# Editing a minibinder against an ArnR1-like winged helix protein

The binder covered a patch of helices, loops and neighboring strand on an ArnR1-like winged helix-turn-helix domain-containing protein from Stygiolobus. This surface combined lysines and small polar groups with methionine and aromatic side chains. All structures and binding outcomes described here came from computation rather than experiment.

Target sequence: MTKKRSTAEIIYSILNACRERTNKTKIMYASALNFAELKKYLDILVKSGYLKEENEGKNSYYVISESGNRLLQILEKYVHLLHEKEELESQLGDVLSKFRE

Starting binder, 69 residues: PEYNPNLSVDDQFLVLHDAIAAGEISPRGLRQYRRAAERHERQYLREGDADNLFIARMALRAIDQYEAQ

Helix 1 of the binder ran from the target's Asn23, Lys24 and Thr25 across Met28 and Tyr29 to Phe35 and Ala36. Helix 3 lay against target Thr25, Lys26 and Tyr29, and an N-terminal loop reached target Lys58. Each step edited the current lead, the best design so far, beginning with this one.

## 1. D10Y/L14T/F54Y

D10Y/L14T/F54Y was computed to be strongly unfavorable, and the variant could not be placed reliably on the target. In the current lead, Asp10 on helix 1 hydrogen-bonded to the backbone of target Lys24 and Thr25 and to the Thr25 side chain. Binder Leu14 nestled among target Lys24, Met28 and Phe35, and Phe54 on helix 3 rested against target Lys26. Disturbing any of these could have been costly.

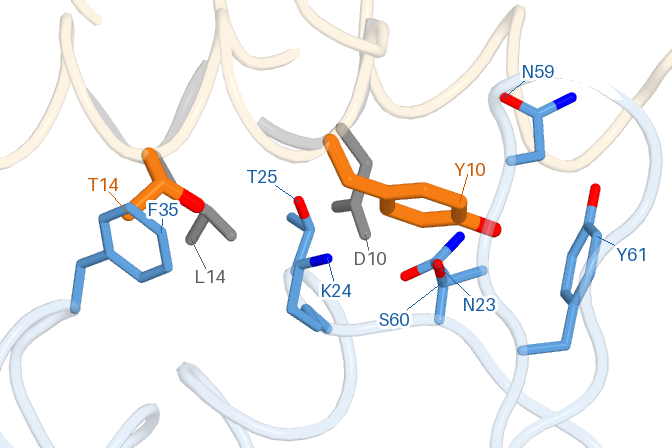
D10Y and L14T are overlaid on the current lead's pose near target Lys24, Thr25 and Phe35, with old side chains gray, new ones orange and target residues blue. Throughout, dashed lines are the polar contacts of just the one model drawn; the discussion ignores those that don't recur across predictions.

## 2. N6A/F13L/D18Y

The N6A/F13L/D18Y variant was expected to be a much weaker binder. The binder's loop residue Asn6 had only grazed target Lys58. On helix 1, however, Phe13 had lain against target Thr25 and Tyr29, and Asp18 had hydrogen-bonded to the target backbone at Phe35 and Ala36. Losing that ring or that carboxylate was a plausible cause, though the new contacts remained uncertain.

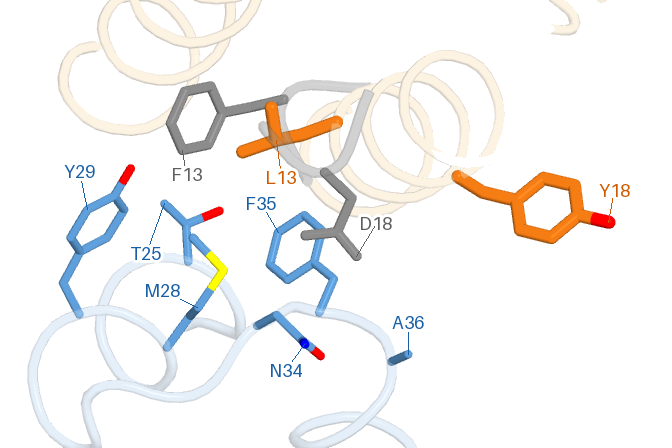
F13L and D18Y appear with target Thr25, Tyr29, Phe35 and Ala36.

## 3. D10V/D18E/F54I

Together, D10V/D18E/F54I were computed to be highly unfavorable, yielding no trustworthy complex. Valine could not supply Asp10's side-chain hydrogen bonds, glutamate lengthened the acid that had reached target Phe35 and Ala36, and isoleucine replaced the ring beside target Lys26. Their individual costs could not be separated here.

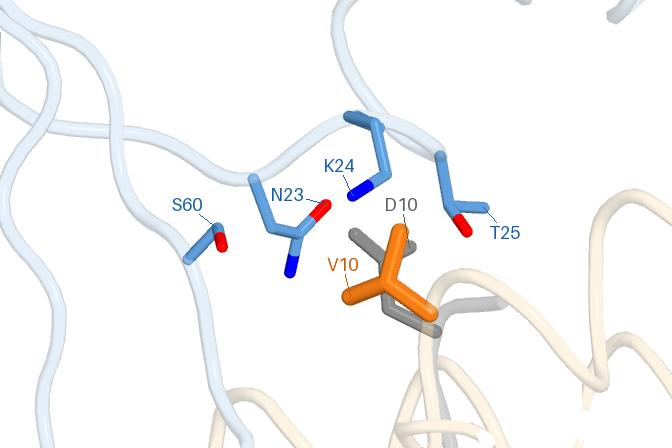
D10V is superimposed on the current lead's pose beside target Asn23, Lys24 and Thr25.

## 4. D10K/L14I

A far weaker binder was expected from D10K/L14I. Its placement was unresolved, but the first edit would have put a positive charge beside target Lys24, where an acid had accepted hydrogen bonds. The second kept a hydrophobic side chain while moving its branch point, which might have altered the fit against target Met28 and Phe35.

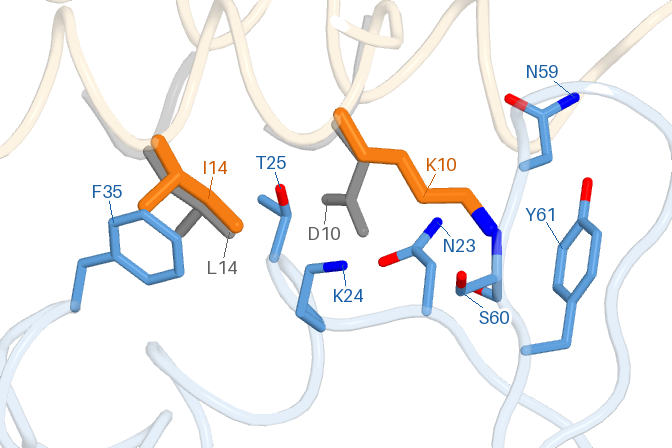
D10K and L14I are laid over the current lead's pose near target Lys24, Thr25 and Phe35.

## 5. F13I

The single edit F13I was computed to be unfavorable. Binder Phe13 had spanned target Thr25 and Tyr29, and the isoleucine variant had no dependable bound position. Since both side chains are nonpolar, the result suggested that the reach or flat face of the ring mattered beyond simple hydrophobicity.

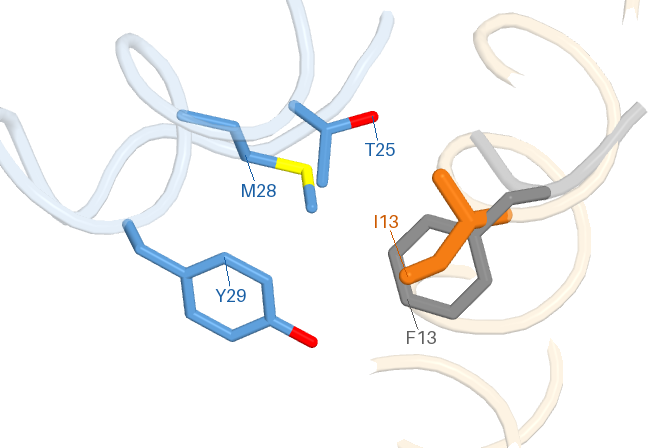
F13I is shown with target Thr25, Met28 and Tyr29.

## 6. I55E/M58K

With I55E/M58K, the design was expected to be a much weaker binder. On helix 3, Ile55 had touched target Thr25 and Met58 had touched target Tyr29. Charged groups are costly to withdraw from water, which may have made them poor substitutes at these nonpolar contacts, although no reliable complex was available to check this.

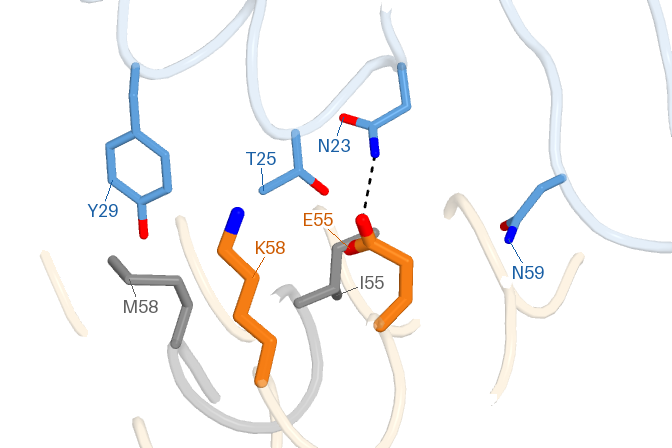
I55E and M58K are drawn alongside target Thr25 and Tyr29.

## 7. D10L

On its own, D10L was computed to be strongly unfavorable, and the binding arrangement became uncertain. Leucine branches much as aspartate does but has no side-chain oxygens. This pointed to the hydrogen bonds with target Lys24 and Thr25, more than filled space, as the contribution of binder position 10.

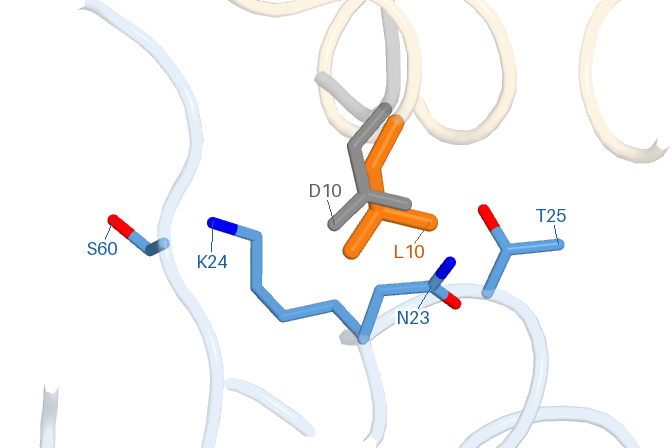
D10L is placed on the current lead's pose next to target Asn23, Lys24 and Thr25.

## 8. I55R

I55R was expected to give a weaker binder. A compact nonpolar side chain against target Thr25 became a long, positive one near a lysine-bearing surface. Poorer packing and charge repulsion were both possible, but the variant's contacts could not be established.

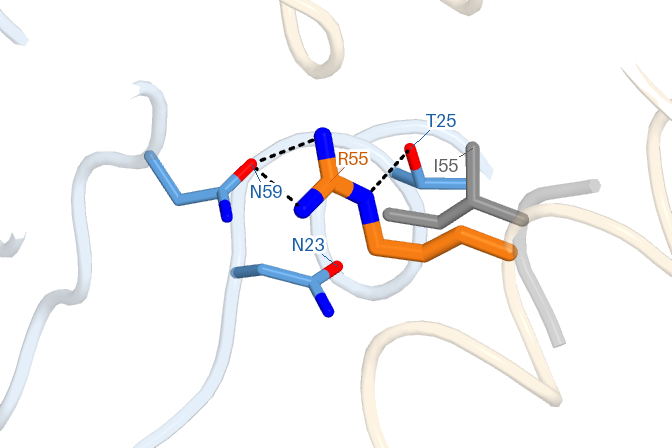
I55R appears with target Asn23, Thr25 and Asn59.

## 9. D11E/D51G

The pair D11E/D51G was computed to be very unfavorable, with no well-defined complex. Binder Asp11 on helix 1 had formed a salt bridge with target Lys24, as had Asp51 on helix 3 with target Lys26. Glutamate kept the charge at a longer reach, whereas glycine removed it and may have loosened its helix. Neither edit was tested alone.

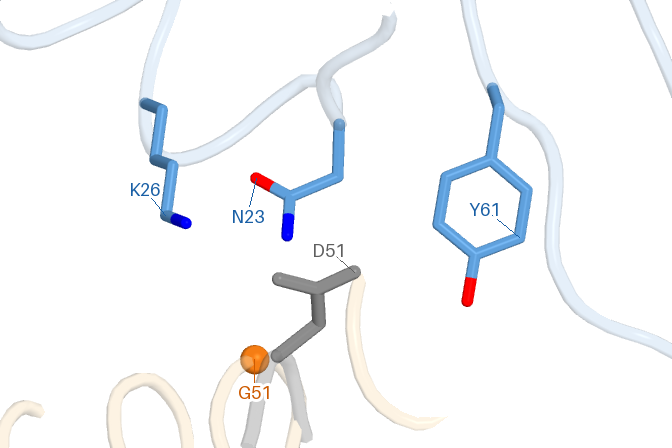
D51G is overlaid on the current lead's pose near target Asn23, Lys26 and Tyr61.

## 10. D10V

A weaker binder was expected from D10V alone, and its position on the target was unclear. Like leucine, valine lacked side-chain acceptors for target Lys24 and Thr25. The penalty was smaller than in step 3, suggesting that D18E, F54I or both had added to the loss there.

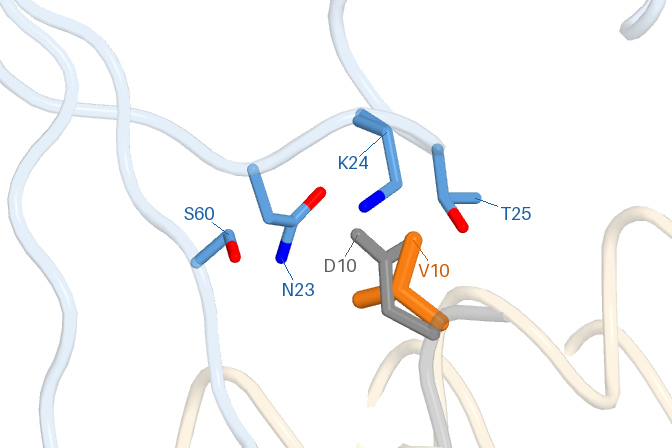
D10V is shown on the current lead's pose with target Lys24, Thr25 and Ser60.

## 11. D10G/H17K/I55L

D10G/H17K/I55L was computed to be unfavorable by a wide margin. The edits deleted the binder's hydrogen-bonding side chain at position 10, replaced the helix 1 histidine that lay against target Met28, and reshaped the contact with target Thr25. Earlier steps made D10G a suspect, but it was not isolated and no credible bound structure emerged.

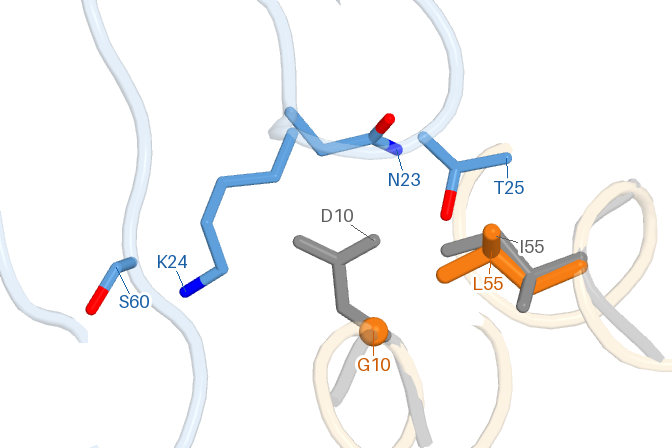
D10G and I55L are superimposed on the current lead's pose by target Asn23, Lys24 and Thr25.

## 12. L7Q/L14Y/I55Q

The design carrying L7Q/L14Y/I55Q was expected to be a far weaker binder and had no settled placement. Leu7 in the binder's loop had scarcely reached target Lys58, so the other edits seemed likelier causes. Tyrosine may have crowded the space among target Lys24, Met28 and Phe35, while glutamine brought a polar group to the nonpolar contact with target Thr25.

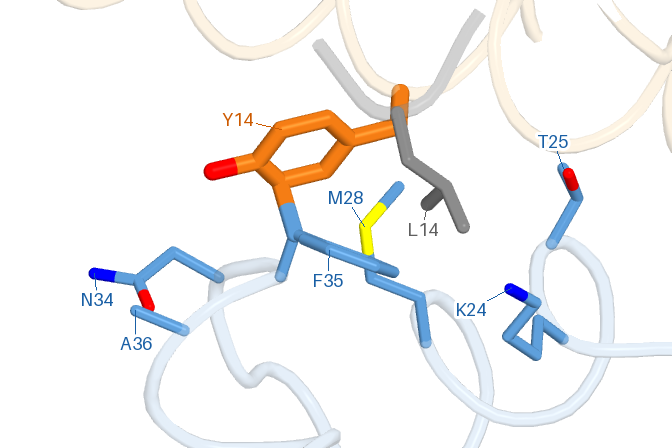
L14Y is drawn with target Lys24, Met28 and Phe35.

## 13. D10E

D10E was computed to be strongly favorable, and the variant became the current lead. Binder Glu10 kept the hydrogen bonds to the backbone of target Lys24 and Thr25 and to the Thr25 side chain. It still lay against target Asn23 and Lys24, and now fitted against Thr25 too. Nearby, the backbone hydrogen bond to target Lys58 passed from binder Pro5 to Asn6.

Among the replacements tried at position 10, only glutamate preserved the carboxylate, a good partner for backbone NH and hydroxyl groups. Its extra methylene probably allowed the same chemistry with a better fit.

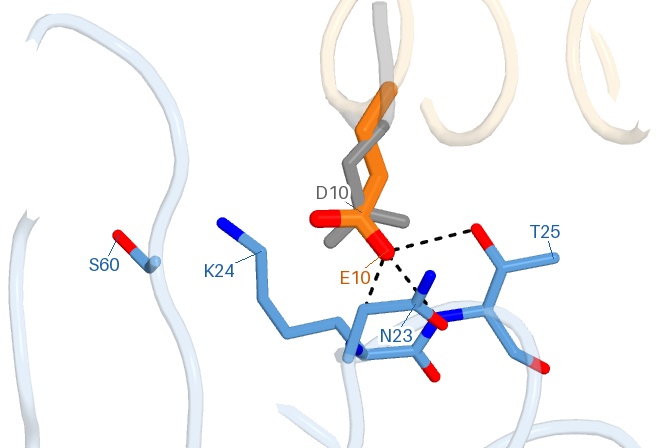
D10E appears beside target Asn23, Lys24, Thr25 and Ser60.

## 14. L7D/G29I/L45E

Adding L7D/G29I/L45E was expected to produce a stronger binder, and all three edits were carried forward with D10E. Neither Asp7 in the binder's loop nor Ile29 and Glu45 on helix 2 made a persistent target contact.

Elsewhere, binder Leu14 and Phe54 gained contact with target Thr25, and His17 with target Tyr29. Binder Glu10 lost its packing against target Asn23 and Thr25, and Phe13 against Thr25. These exchanges did not clearly explain the gain. Added negative charge near a basic patch, or a steadier helix without glycine, might have helped.

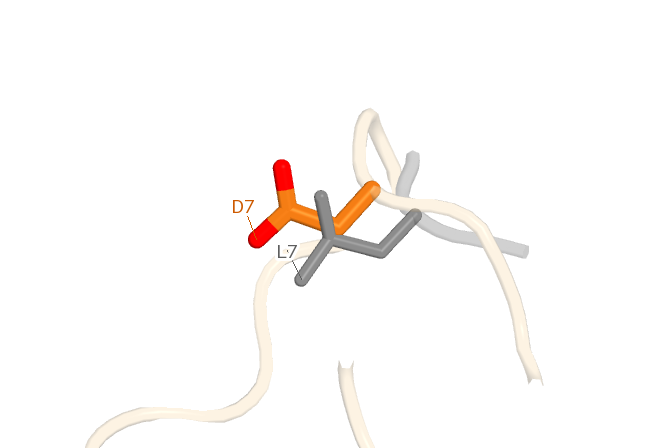
L7D is shown with no target residue near enough to be drawn.

## 15. V15I/D51E

V15I/D51E was computed to be favorable, so both edits entered the current lead. On helix 1, Ile15 maintained valine's contact with target Phe35 using a larger nonpolar side chain. On helix 3, Glu51 gave up the salt bridge to target Lys26 and hydrogen-bonded to target Asn23 and Tyr61, still resting against the latter.

Binder Glu10 and Phe13 recovered the packing lost in step 14, while His17 left target Tyr29 and Phe54 left target Thr25 and Lys26. Either the longer acid or the bulkier hydrophobic residue could have supplied the benefit.

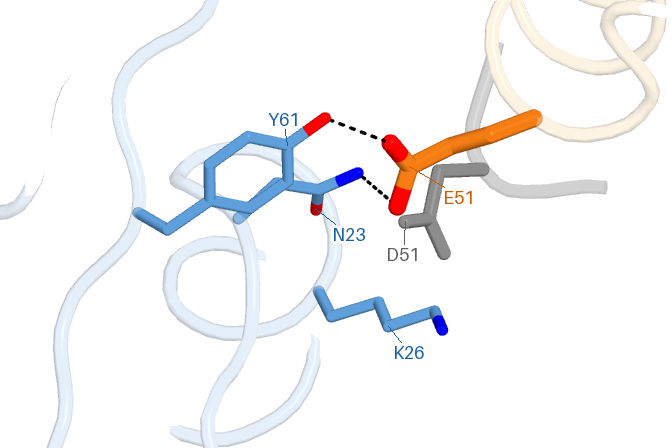
D51E is drawn among target Asn23, Lys26 and Tyr61.

## 16. N6D

N6D was computed to be essentially neutral and was not kept. Binder Asp6 made the same backbone hydrogen bond to target Lys58 as Asn6 had. A contact through the main chain was plausibly indifferent to this small side-chain change.

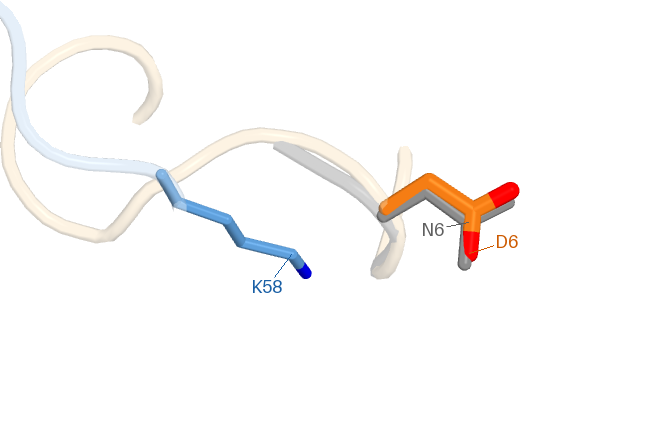
N6D appears next to target Lys58.

## 17. N6D/I15A/N52D

The N6D/I15A/N52D variant was expected to be a weaker binder. The loop's bond to target Lys58 survived, and binder position 52 on helix 3 only brushed target Asn59 before and after. Ala15, however, hardly reached target Phe35. Binder Phe13 lost contact with target Thr25 and Tyr29, and Glu10 lost its packing against Thr25, although binder His17 gained a hydrogen bond and packing with Tyr29, and Phe54 met Thr25.

Because N6D alone had been neutral, I15A or N52D was the likelier cause, with the shortened hydrophobic side chain offering the more visible explanation.

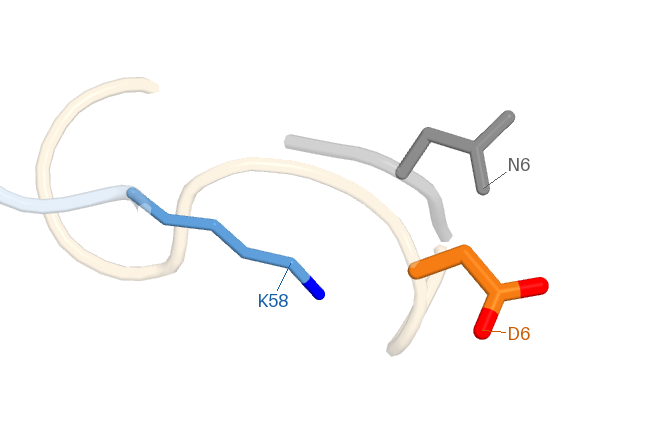
N6D is shown with target Lys58.

## 18. R46A/A50D/N52D

R46A/A50D/N52D was computed to be strongly unfavorable, leaving the current lead unchanged. Binder positions 46 on helix 2 and 50 on helix 3 had no lasting target contact in either design, and position 52 still only skimmed target Asn59. Binder Glu51 lost its packing against target Tyr61, which hardly explained so large a drop. Flanking Glu51 with acids while removing an arginine may have destabilized that part of the binder.

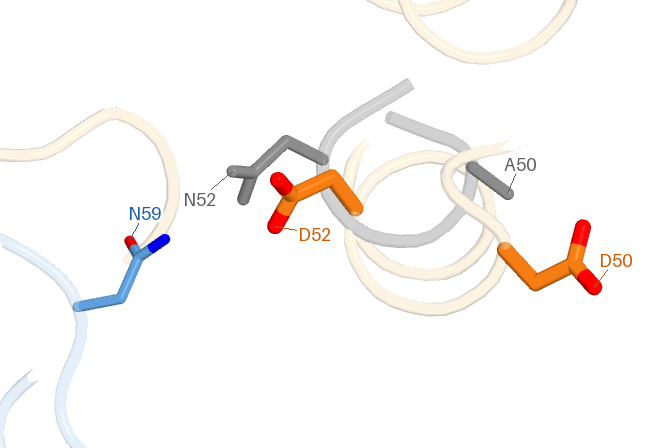
N52D and A50D are drawn with target Asn59.

## The resulting design

The best design was the one from step 15, carrying L7D/D10E/V15I/G29I/L45E/D51E. It was expected to be a much stronger binder than the starting design, and its interface was predicted with confidence.

Final sequence: PEYNPNDSVEDQFLILHDAIAAGEISPRILRQYRRAAERHERQYEREGDAENLFIARMALRAIDQYEAQ

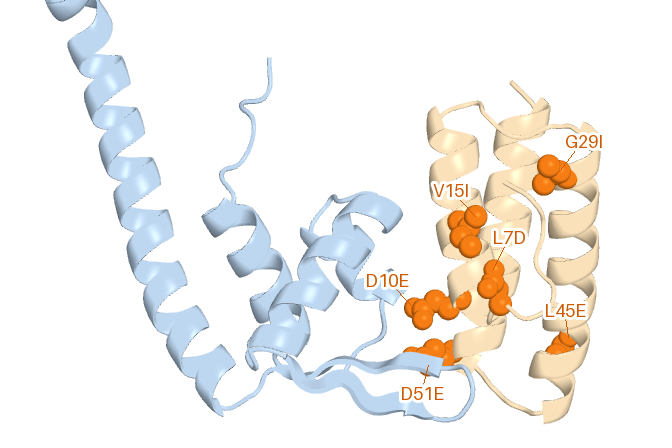
The whole final complex is shown with the target pale blue, the binder pale orange and the side chains that differ from the start as orange spheres.

## What this target wants from a binder

The predictions most clearly favored a carboxylate at binder position 10, hydrogen-bonded to target Lys24 and Thr25, with glutamate preferred over aspartate. Other acids accompanied it in the best design: Asp11 paired with target Lys24, Asp18 bonded to the target backbone at Phe35 and Ala36, and Glu51 reached target Asn23 and Tyr61. The binder's loop met target Lys58 through Ser8 and the backbone of position 6.

Between the polar anchors, the favored helix 1 offered rings and sizable nonpolar side chains: Phe13 for target Thr25 and Tyr29, Leu14 for target Lys24, Thr25, Met28 and Phe35, Ile15 for target Phe35, and His17 for target Met28.

Single edits argued against leucine or valine at position 10, isoleucine in place of the ring at 13, and arginine at 55. More tentatively, because the edits came in groups, the predictions disfavored replacing Leu14 or Asp18, shrinking position 15, putting glycine at 51, or surrounding Glu51 with further acids. They favored acids positioned to meet specific target partners, while extra negative charge alone was no dependable route to stronger predicted binding.